# Designing a minibinder against a Coriobacteriales AdoMet activation domain-containing protein

Target sequence: MSAACAAATGILAGAGSFSPDRSEVLRYLGHRGQELGPELEGRLSAVMARAAAEVRPRWVWRACPVTPGPEGFVVGGTGLVLPGRSMEVLLGDARAVALLAVTCGPGPDAVAARDASRDPVGALVYDACAIDLVEQGADACNDAVDAWAAARGLVPTRRYSPGYGDLPLSVQPALLDALDAGRRLGVTLTESLLMVPMKSVTAVVGIGPA

Starting binder sequence: SDESDEESFKFVLMRAYMILKLLEELGQDITPETLMEALKDFLKQNNYDISDEDLDEIVEEAMQ

Modelled complex:
């Protein structure tokens, strides 16, 4: 297999350590500018520090060639088809698509289950931290995609997740299969297409000429 | 609904109870509207698809 194939990669992996962003955590908690009081401030700070210490986002990604087809954009070497107007706008003249999956793993789900009745506010704060941390993992994965594209003189789009616009959640099984995410990250789907672990993100990035 | 719809419902209901506790600690009025807004924000953040009808049932049950 040629290492010089500009339109494709194998599956590439990464991991990182991040600190929750206080303003994002508060946004996920539905904070609307009200004062928190010193006790809740202390709990917020303690839980953010704990999440930063415990949560380690991991990710996989790959670049695949992409071609238009009658049902949408066909992702080469996979069973994935990306339908809809959102993908027409995103992918346009794209020559490739990067597929991403990111997870915080099962730890935040376990914290939620353990603490829901004994410390529901602390559990909610931890959950908000984990949402922010999985998004920071997605940003780090996206940076790797951007660097890959830049090295080839190509331009990436923003990332776009199933479930937004008219890109249906029904593409998730093929997207996760294309990344071998069950084996590599422990990310699977329920019959309702919910990701397990819950703090997981999938996305696509179009990659094309300037 | 089937077994996975039941699990989704129970998951979101548990989240509703946790949010009620947070609203109490913030000193906010606890109403079906404030709980509904917080639940919708959570579902959007997690790309979680659940019907408005199920959300109404969850809010009703959580506030009993």
């Amino acid at each position: 297999m040629s290492a010089a194939c500009a339109a494709a990669t194998g599956i590439l992996a990464g991991a990182g350590s991040f600190s929750p962003d206080r303003s994002e955590v508060l946004r996920y908690l539905g904070h609307r500018g009200q004062e928190l009081g010193p006790e809740l401030e202390g709990r917020l700070s303690a839980v953010m520090a704990r999440a930063a210490a415990e949560v380690r986002p991991r990710w996989v990604w790959r670049a695949c060639p992409v071609t238009p087809g009658p049902e949408g954009f066909v992702v080469g070497g996979t069973g994935l088809v990306l339908p809809g107007r959102s993908m027409e706008v995103l992918l346009g003249d794209a020559r490739a698509v990067a597929l991403l999956a990111v997870t915080c793993g099962p730890g935040p789900d376990a914290v939620a289950a353990r603490d829901a009745s004994r410390d529901p506010v602390g559990a909610l704060v931890y959950d908000a931290c984990a949402i922010d941390l999985v998004e920071q993992g997605a940003d780090a994965c996206n940076d790797a995609v951007d660097a890959w594209a830049a090295a080839r003189g190509l331009v990436p789009t923003r990332r776009y997740s199933p479930g937004y616009g008219d890109l249906p959640l029904s593409v998730q099984p093929a997207l996760l299969d294309a990344l071998d995410a069950g084996r590599r990250l422990g990310v699977t789907l329920t019959e309702s297409l919910l990701m397990v672990p819950m703090k997981s993100v999938t996305a696509v990035v179009g990659i094309g000429p300037a | 609904s089937d077994e996975s719809d039941e699990e989704s419902f129970k998951f979101v209901l548990m989240r509703a109870y946790m949010i009620l506790k947070l609203l109490e600690e913030l000193g906010q009025d606890i109403t079906p509207e404030t709980l509904m807004e917080a639940l919708k924000d959570f579902l959007k953040q997690n790309n979680y698809d659940i019907s408005d009808e199920d959300l109404d049932e969850i809010v009703e049950e959580a506030m009993q």

All structures and binding changes here are computed from modelled interfaces rather than measured.

## Trial 1: K21A + Q45L

Binder K21 rests against target P120 and V121, while binder Q45 touches target Y28 and hydrogen-bonds to its backbone. What happens when both become nonpolar?

Prediction: Affinity is essentially unchanged, and the starting design stays. A21 keeps only P120, and L45 touches Y28 without the hydrogen bond. Binder S1 gains a hydrogen bond to target E191, so gains and losses may cancel.

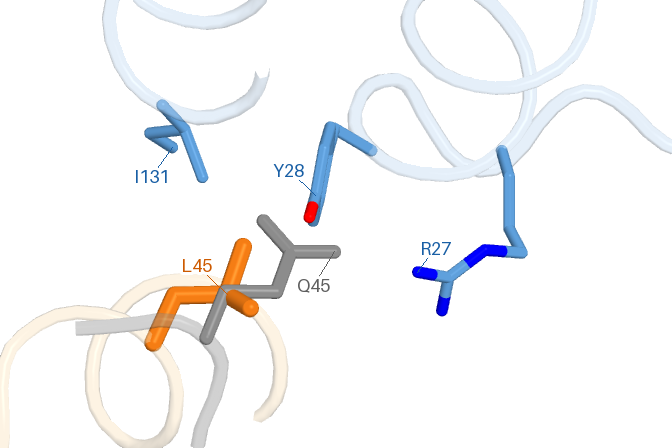
Q45L beside target R27, Y28 and I131, with the old side chain gray, the new one orange and target residues blue. The close-ups each come from a single predicted structure, whose polar contacts are dashed; the text goes by what most predictions agree on, which may be fewer bonds.

## Trial 2: S8D

Binder S8, in helix 1, has no lasting contact with the target. Does a negative charge here matter?

Prediction: The variant binds about as well and is not kept. D8 also finds no partner. Binder Q45 loses its hydrogen bond and binder Y48 its contact with target M198, apparently at little cost.

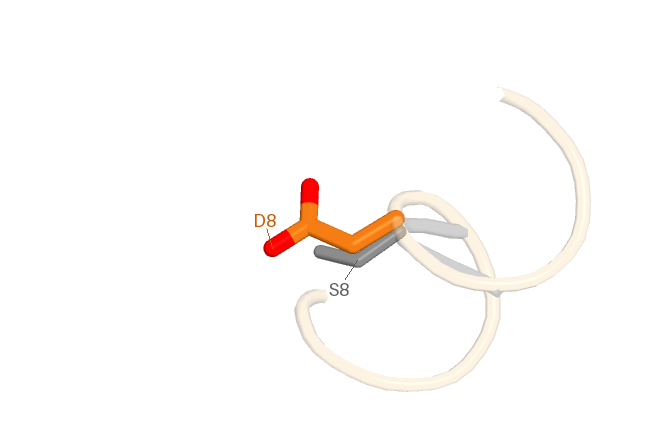
S8D, with the old binder laid onto the new pose and no target residue near enough to draw.

## Trial 3: E3N

Binder E3, early in helix 1, makes no consistent target contact. What does removing its charge do?

Prediction: The complex is about as stable, so E3 stays. N3 is likewise out of contact, which probably explains the indifference.

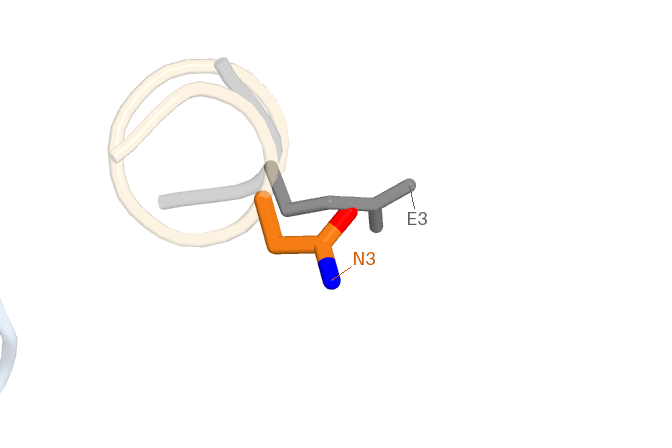
E3N, with no target residue close enough to show.

## Trial 4: R15Y + K21A

Binder R15 lies against target L124 and D127, forming a salt bridge with D127 but sitting near the positive K199. Binder K21 touches target P120 and V121. How does replacing both basic residues play out?

Prediction: Affinity increases greatly, and this becomes the best design so far. Y15 contacts and hydrogen-bonds to D127, A21 keeps P120, and binder E25 loses contact with target V121. Tyrosine plausibly satisfies D127 without repelling K199. K21A was part of a neutral pair in trial 1, which points toward R15Y, but neither substitution is tested alone.

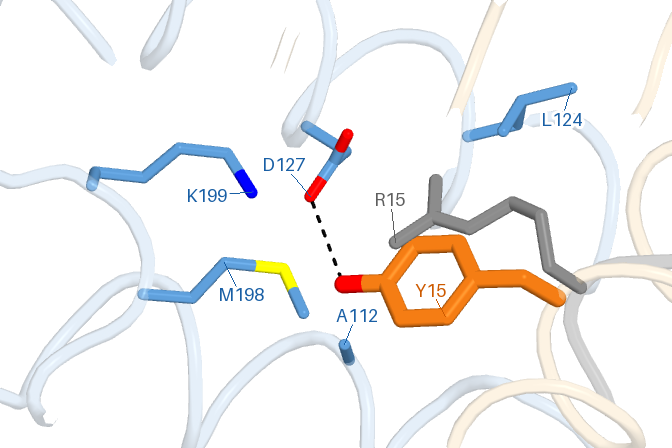
R15Y among target A112, L124, D127, M198 and K199.

## Trial 5: D5E + I19G

In helix 1, binder D5 grazes target S192 and binder I19 leans on target L124. What follows from lengthening one side chain and removing the other?

Prediction: The pair strongly destabilizes the complex and is dropped. The model cannot place this variant reliably, so its contacts are unknown. Glycine removes a hydrophobic side chain and tends to weaken helices, making I19G the likelier cause.

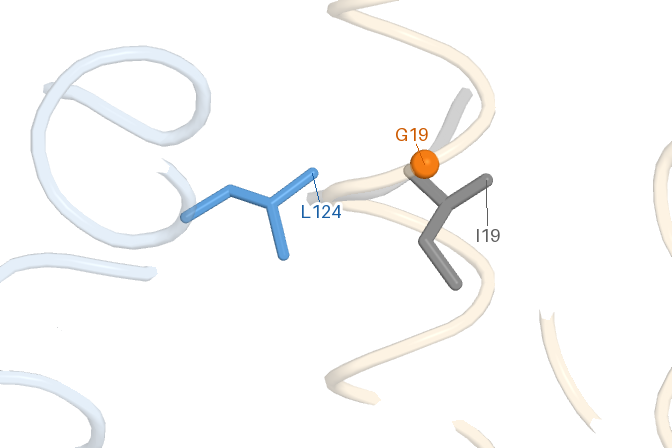
I19G next to target L124.

## Trial 6: S1D + F11A

The backbone of binder S1 hydrogen-bonds to target E191, and binder F11 sits against target M198. How do aspartate and alanine fare there?

Prediction: The variant binds worse and is set aside. D1 brings a negative charge near E191, and A11 no longer reaches M198. Binder Q45 also loses its hydrogen bond, and binder N46 its M198 contact. Repulsion and lost packing could both contribute.

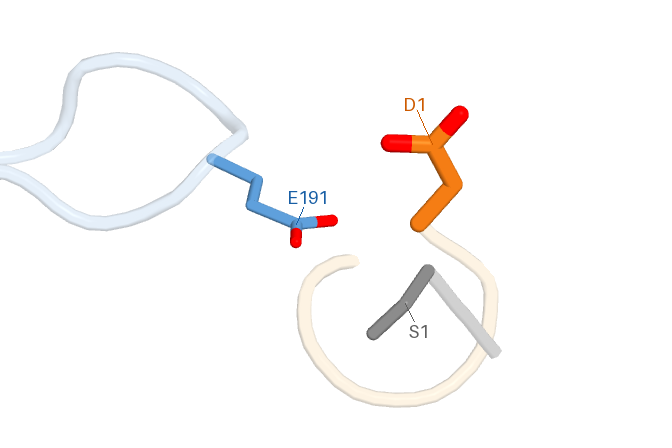
S1D near target E191.

## Trial 7: N47G + Y48M

In the loop after helix 2, binder N47 brushes target P162, Y164, L169 and L194, while binder Y48 contacts target L194 and M198. What if both side chains shrink?

Prediction: Affinity stays about level, and the pair is not adopted. G47 only skims L169 and L194, M48 retains both of tyrosine's partners, and binder Y15 adds contacts with target A112 and L124. Either both substitutions are harmless or their effects cancel.

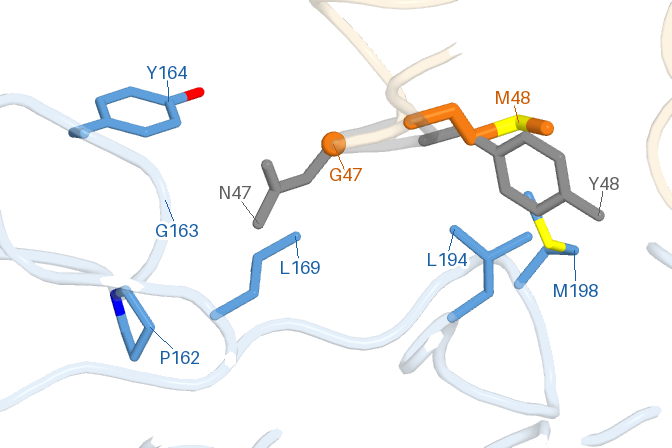
Y48M and N47G with target P162, G163, Y164, L169, L194 and M198.

## Trial 8: I19L

Binder I19 contacts target L124. What does leucine, an isomer of isoleucine, do in its place?

Prediction: Affinity decreases sharply, so I19 stays. L19 still touches L124, but binder Q45 loses its hydrogen bond and binder N46 its contact with target M198. These changes hardly explain so large a drop. Isoleucine's particular shape may help hold the binder's helices in position.

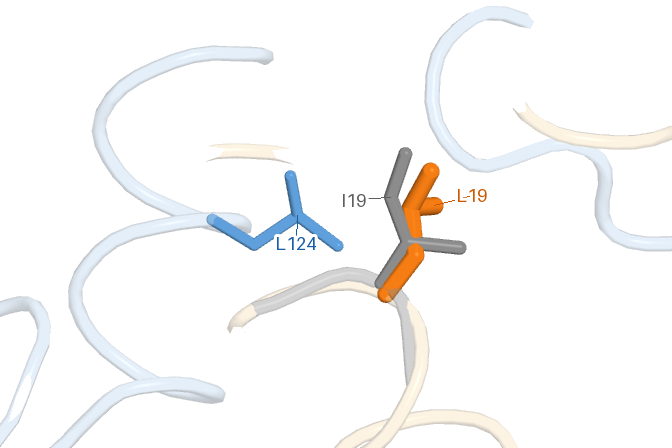
I19L beside target L124.

## Trial 9: M18W + K44Y

Binder M18 nestles among target A116, P120, A123 and L124, and binder K44 lightly touches target Y164. What is the effect of two aromatic replacements?

Prediction: The variant binds far worse and is discarded. No trustworthy bound arrangement emerges. Rigid tryptophan may be too bulky for the space that flexible methionine fills, although K44Y could share the blame.

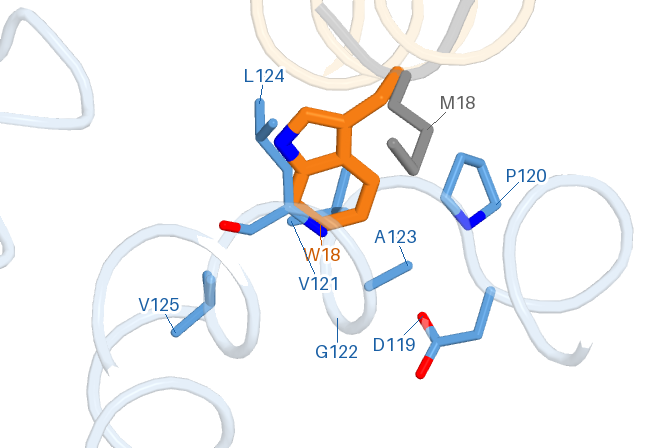
M18W, with the variant laid onto the earlier design's pose, beside target residues D119 through V125.

## Trial 10: S1G + I19V

Binder S1 makes a backbone hydrogen bond to target E191, and binder I19 rests on target L124. How does trimming both affect binding?

Prediction: The pair destabilizes the complex and is not carried forward. G1 loses E191, V19 still meets L124, and binder Q45 loses its hydrogen bond. Valine branches like isoleucine but is one carbon smaller, so it may fill the space less well; S1G could also contribute.

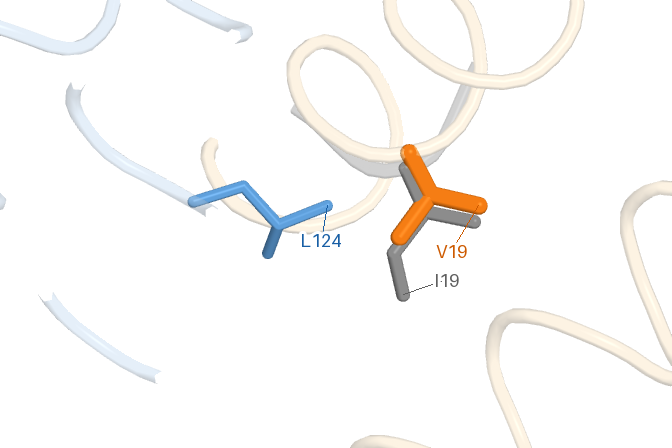
I19V against target L124.

## Trial 11: Y48M

Binder Y48 lies against target L194 and M198. What does methionine do here when N47 is retained?

Prediction: Affinity increases, making this the best design so far. M48 contacts only L194, so added contacts do not explain the gain. A flexible side chain may simply fit this hydrophobic spot more comfortably. The result also suggests that N47G cancelled the benefit in trial 7.

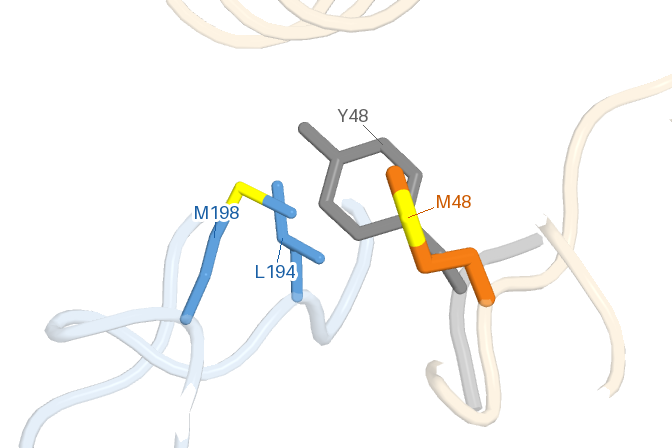
Y48M with target L194 and M198.

## Trial 12: F11I + Q45L

In the best design so far, binder F11 has no persistent target contact, while binder Q45 touches target Y28 and hydrogen-bonds to its backbone. What do two aliphatic side chains bring?

Prediction: The pair stabilizes the complex and joins the best design so far. I11 reaches target M198, and L45 gives up the hydrogen bond but contacts both Y28 and I131. Better hydrophobic packing is the likely reason. Neither substitution is isolated, and Q45L gave no gain alongside K21A in trial 1.

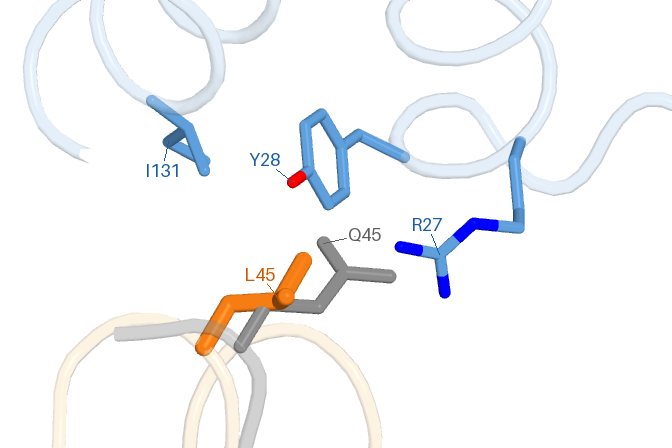
Q45L near target R27, Y28 and I131.

## Trial 13: Q28A

Binder Q28, in the loop after helix 1, hydrogen-bonds to target Q34. How much does that bond matter?

Prediction: Affinity hardly moves, and Q28 is retained. A28 has no regular target contact. The bond may be worth little because water can satisfy the same polar groups.

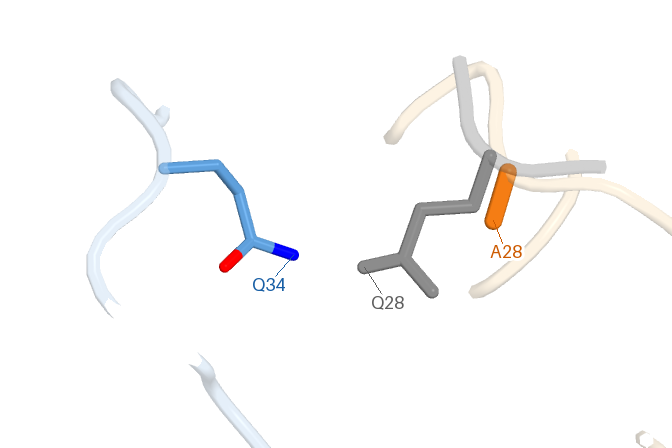
Q28A next to target Q34.

## Trial 14: S8D

Binder S8 now sits just within reach of target S192 and L194. What does aspartate do in this setting?

Prediction: The variant binds about equally well, so S8 stays. D8 forms a hydrogen bond to S192, but the cost of pulling water from a charged group may offset it.

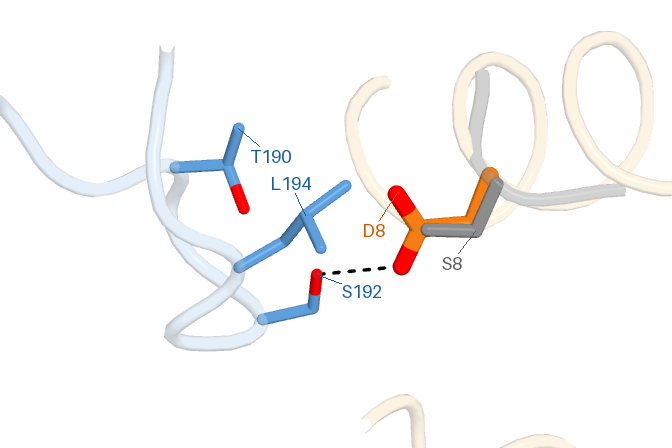
S8D with target T190, S192 and L194.

## Trial 15: I19V + A21G

Binder I19 contacts target L124, and binder A21 contacts target P120. What happens when each loses a carbon?

Prediction: Affinity decreases greatly, and the pair is rejected. V19 only grazes L124, and G21 only grazes P120 and V121. Elsewhere, binder Y15, L26 and Q28 lose target L124, L40 and Q34, respectively. Binder Y15 gains a hydrogen bond to target K199, and binder E25 and F42 gain contacts with target V121 and L124. Looser packing and a helix-weakening glycine may together shift helix 1.

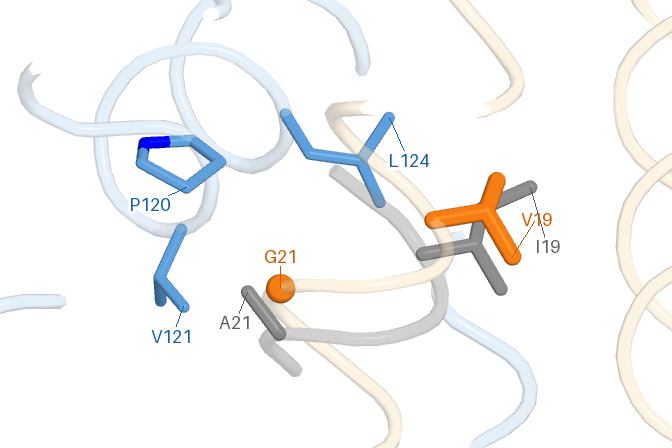
A21G and I19V beside target P120, V121 and L124.

## The final design

The best design overall comes from trial 12 and carries F11I + R15Y + K21A + Q45L + Y48M. It is predicted to bind far better than the starting design, with a confidently modelled interface.

Final binder sequence: SDESDEESFKIVLMYAYMILALLEELGQDITPETLMEALKDFLKLNNMDISDEDLDEIVEEAMQ

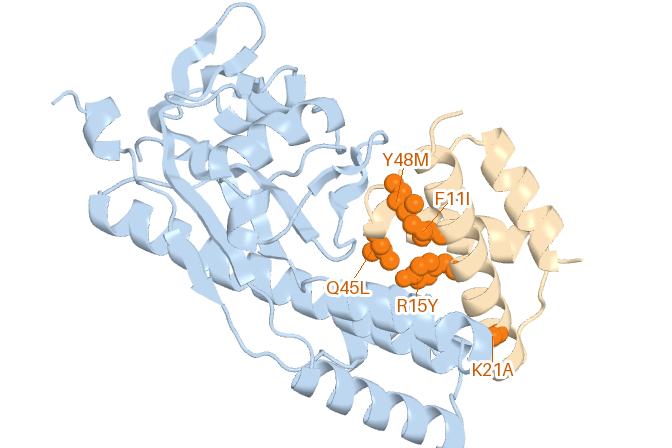
The whole final complex, with the target pale blue, the binder pale orange and side chains that differ from the start as orange spheres.

## What this target wants from a binder

The predictions favor a closely fitted, mostly hydrophobic helix 1. Binder M14, M18, I19, A21 and L22 cover target A112, A116, P120, A123, L124 and L29. Isoleucine is preferred at position 19, where every variant carrying a replacement is predicted to bind worse. At position 15, the favored design has tyrosine, which hydrogen-bonds to target D127 without placing a positive charge near K199.

Around this core, the predictions favor aliphatic or flexible nonpolar side chains: binder I11 on target M198, L45 on Y28 and I131, and M48 on L194. Of these, only M48 shows a benefit on its own. Binder N47, which hydrogen-bonds to the backbone of target P162, appears worth keeping. Binder E25 forms a salt bridge with target R43 but is untested, while positions 3, 8 and 28 tolerate the substitutions tried.

Paired substitutions suggest avoiding glycine within helix 1, tryptophan at position 18, and alanine at position 11 or an added acidic residue near target E191, though none of these is isolated. Overall, the predictions reward side-chain fit more than individual hydrogen bonds at the edge of the interface.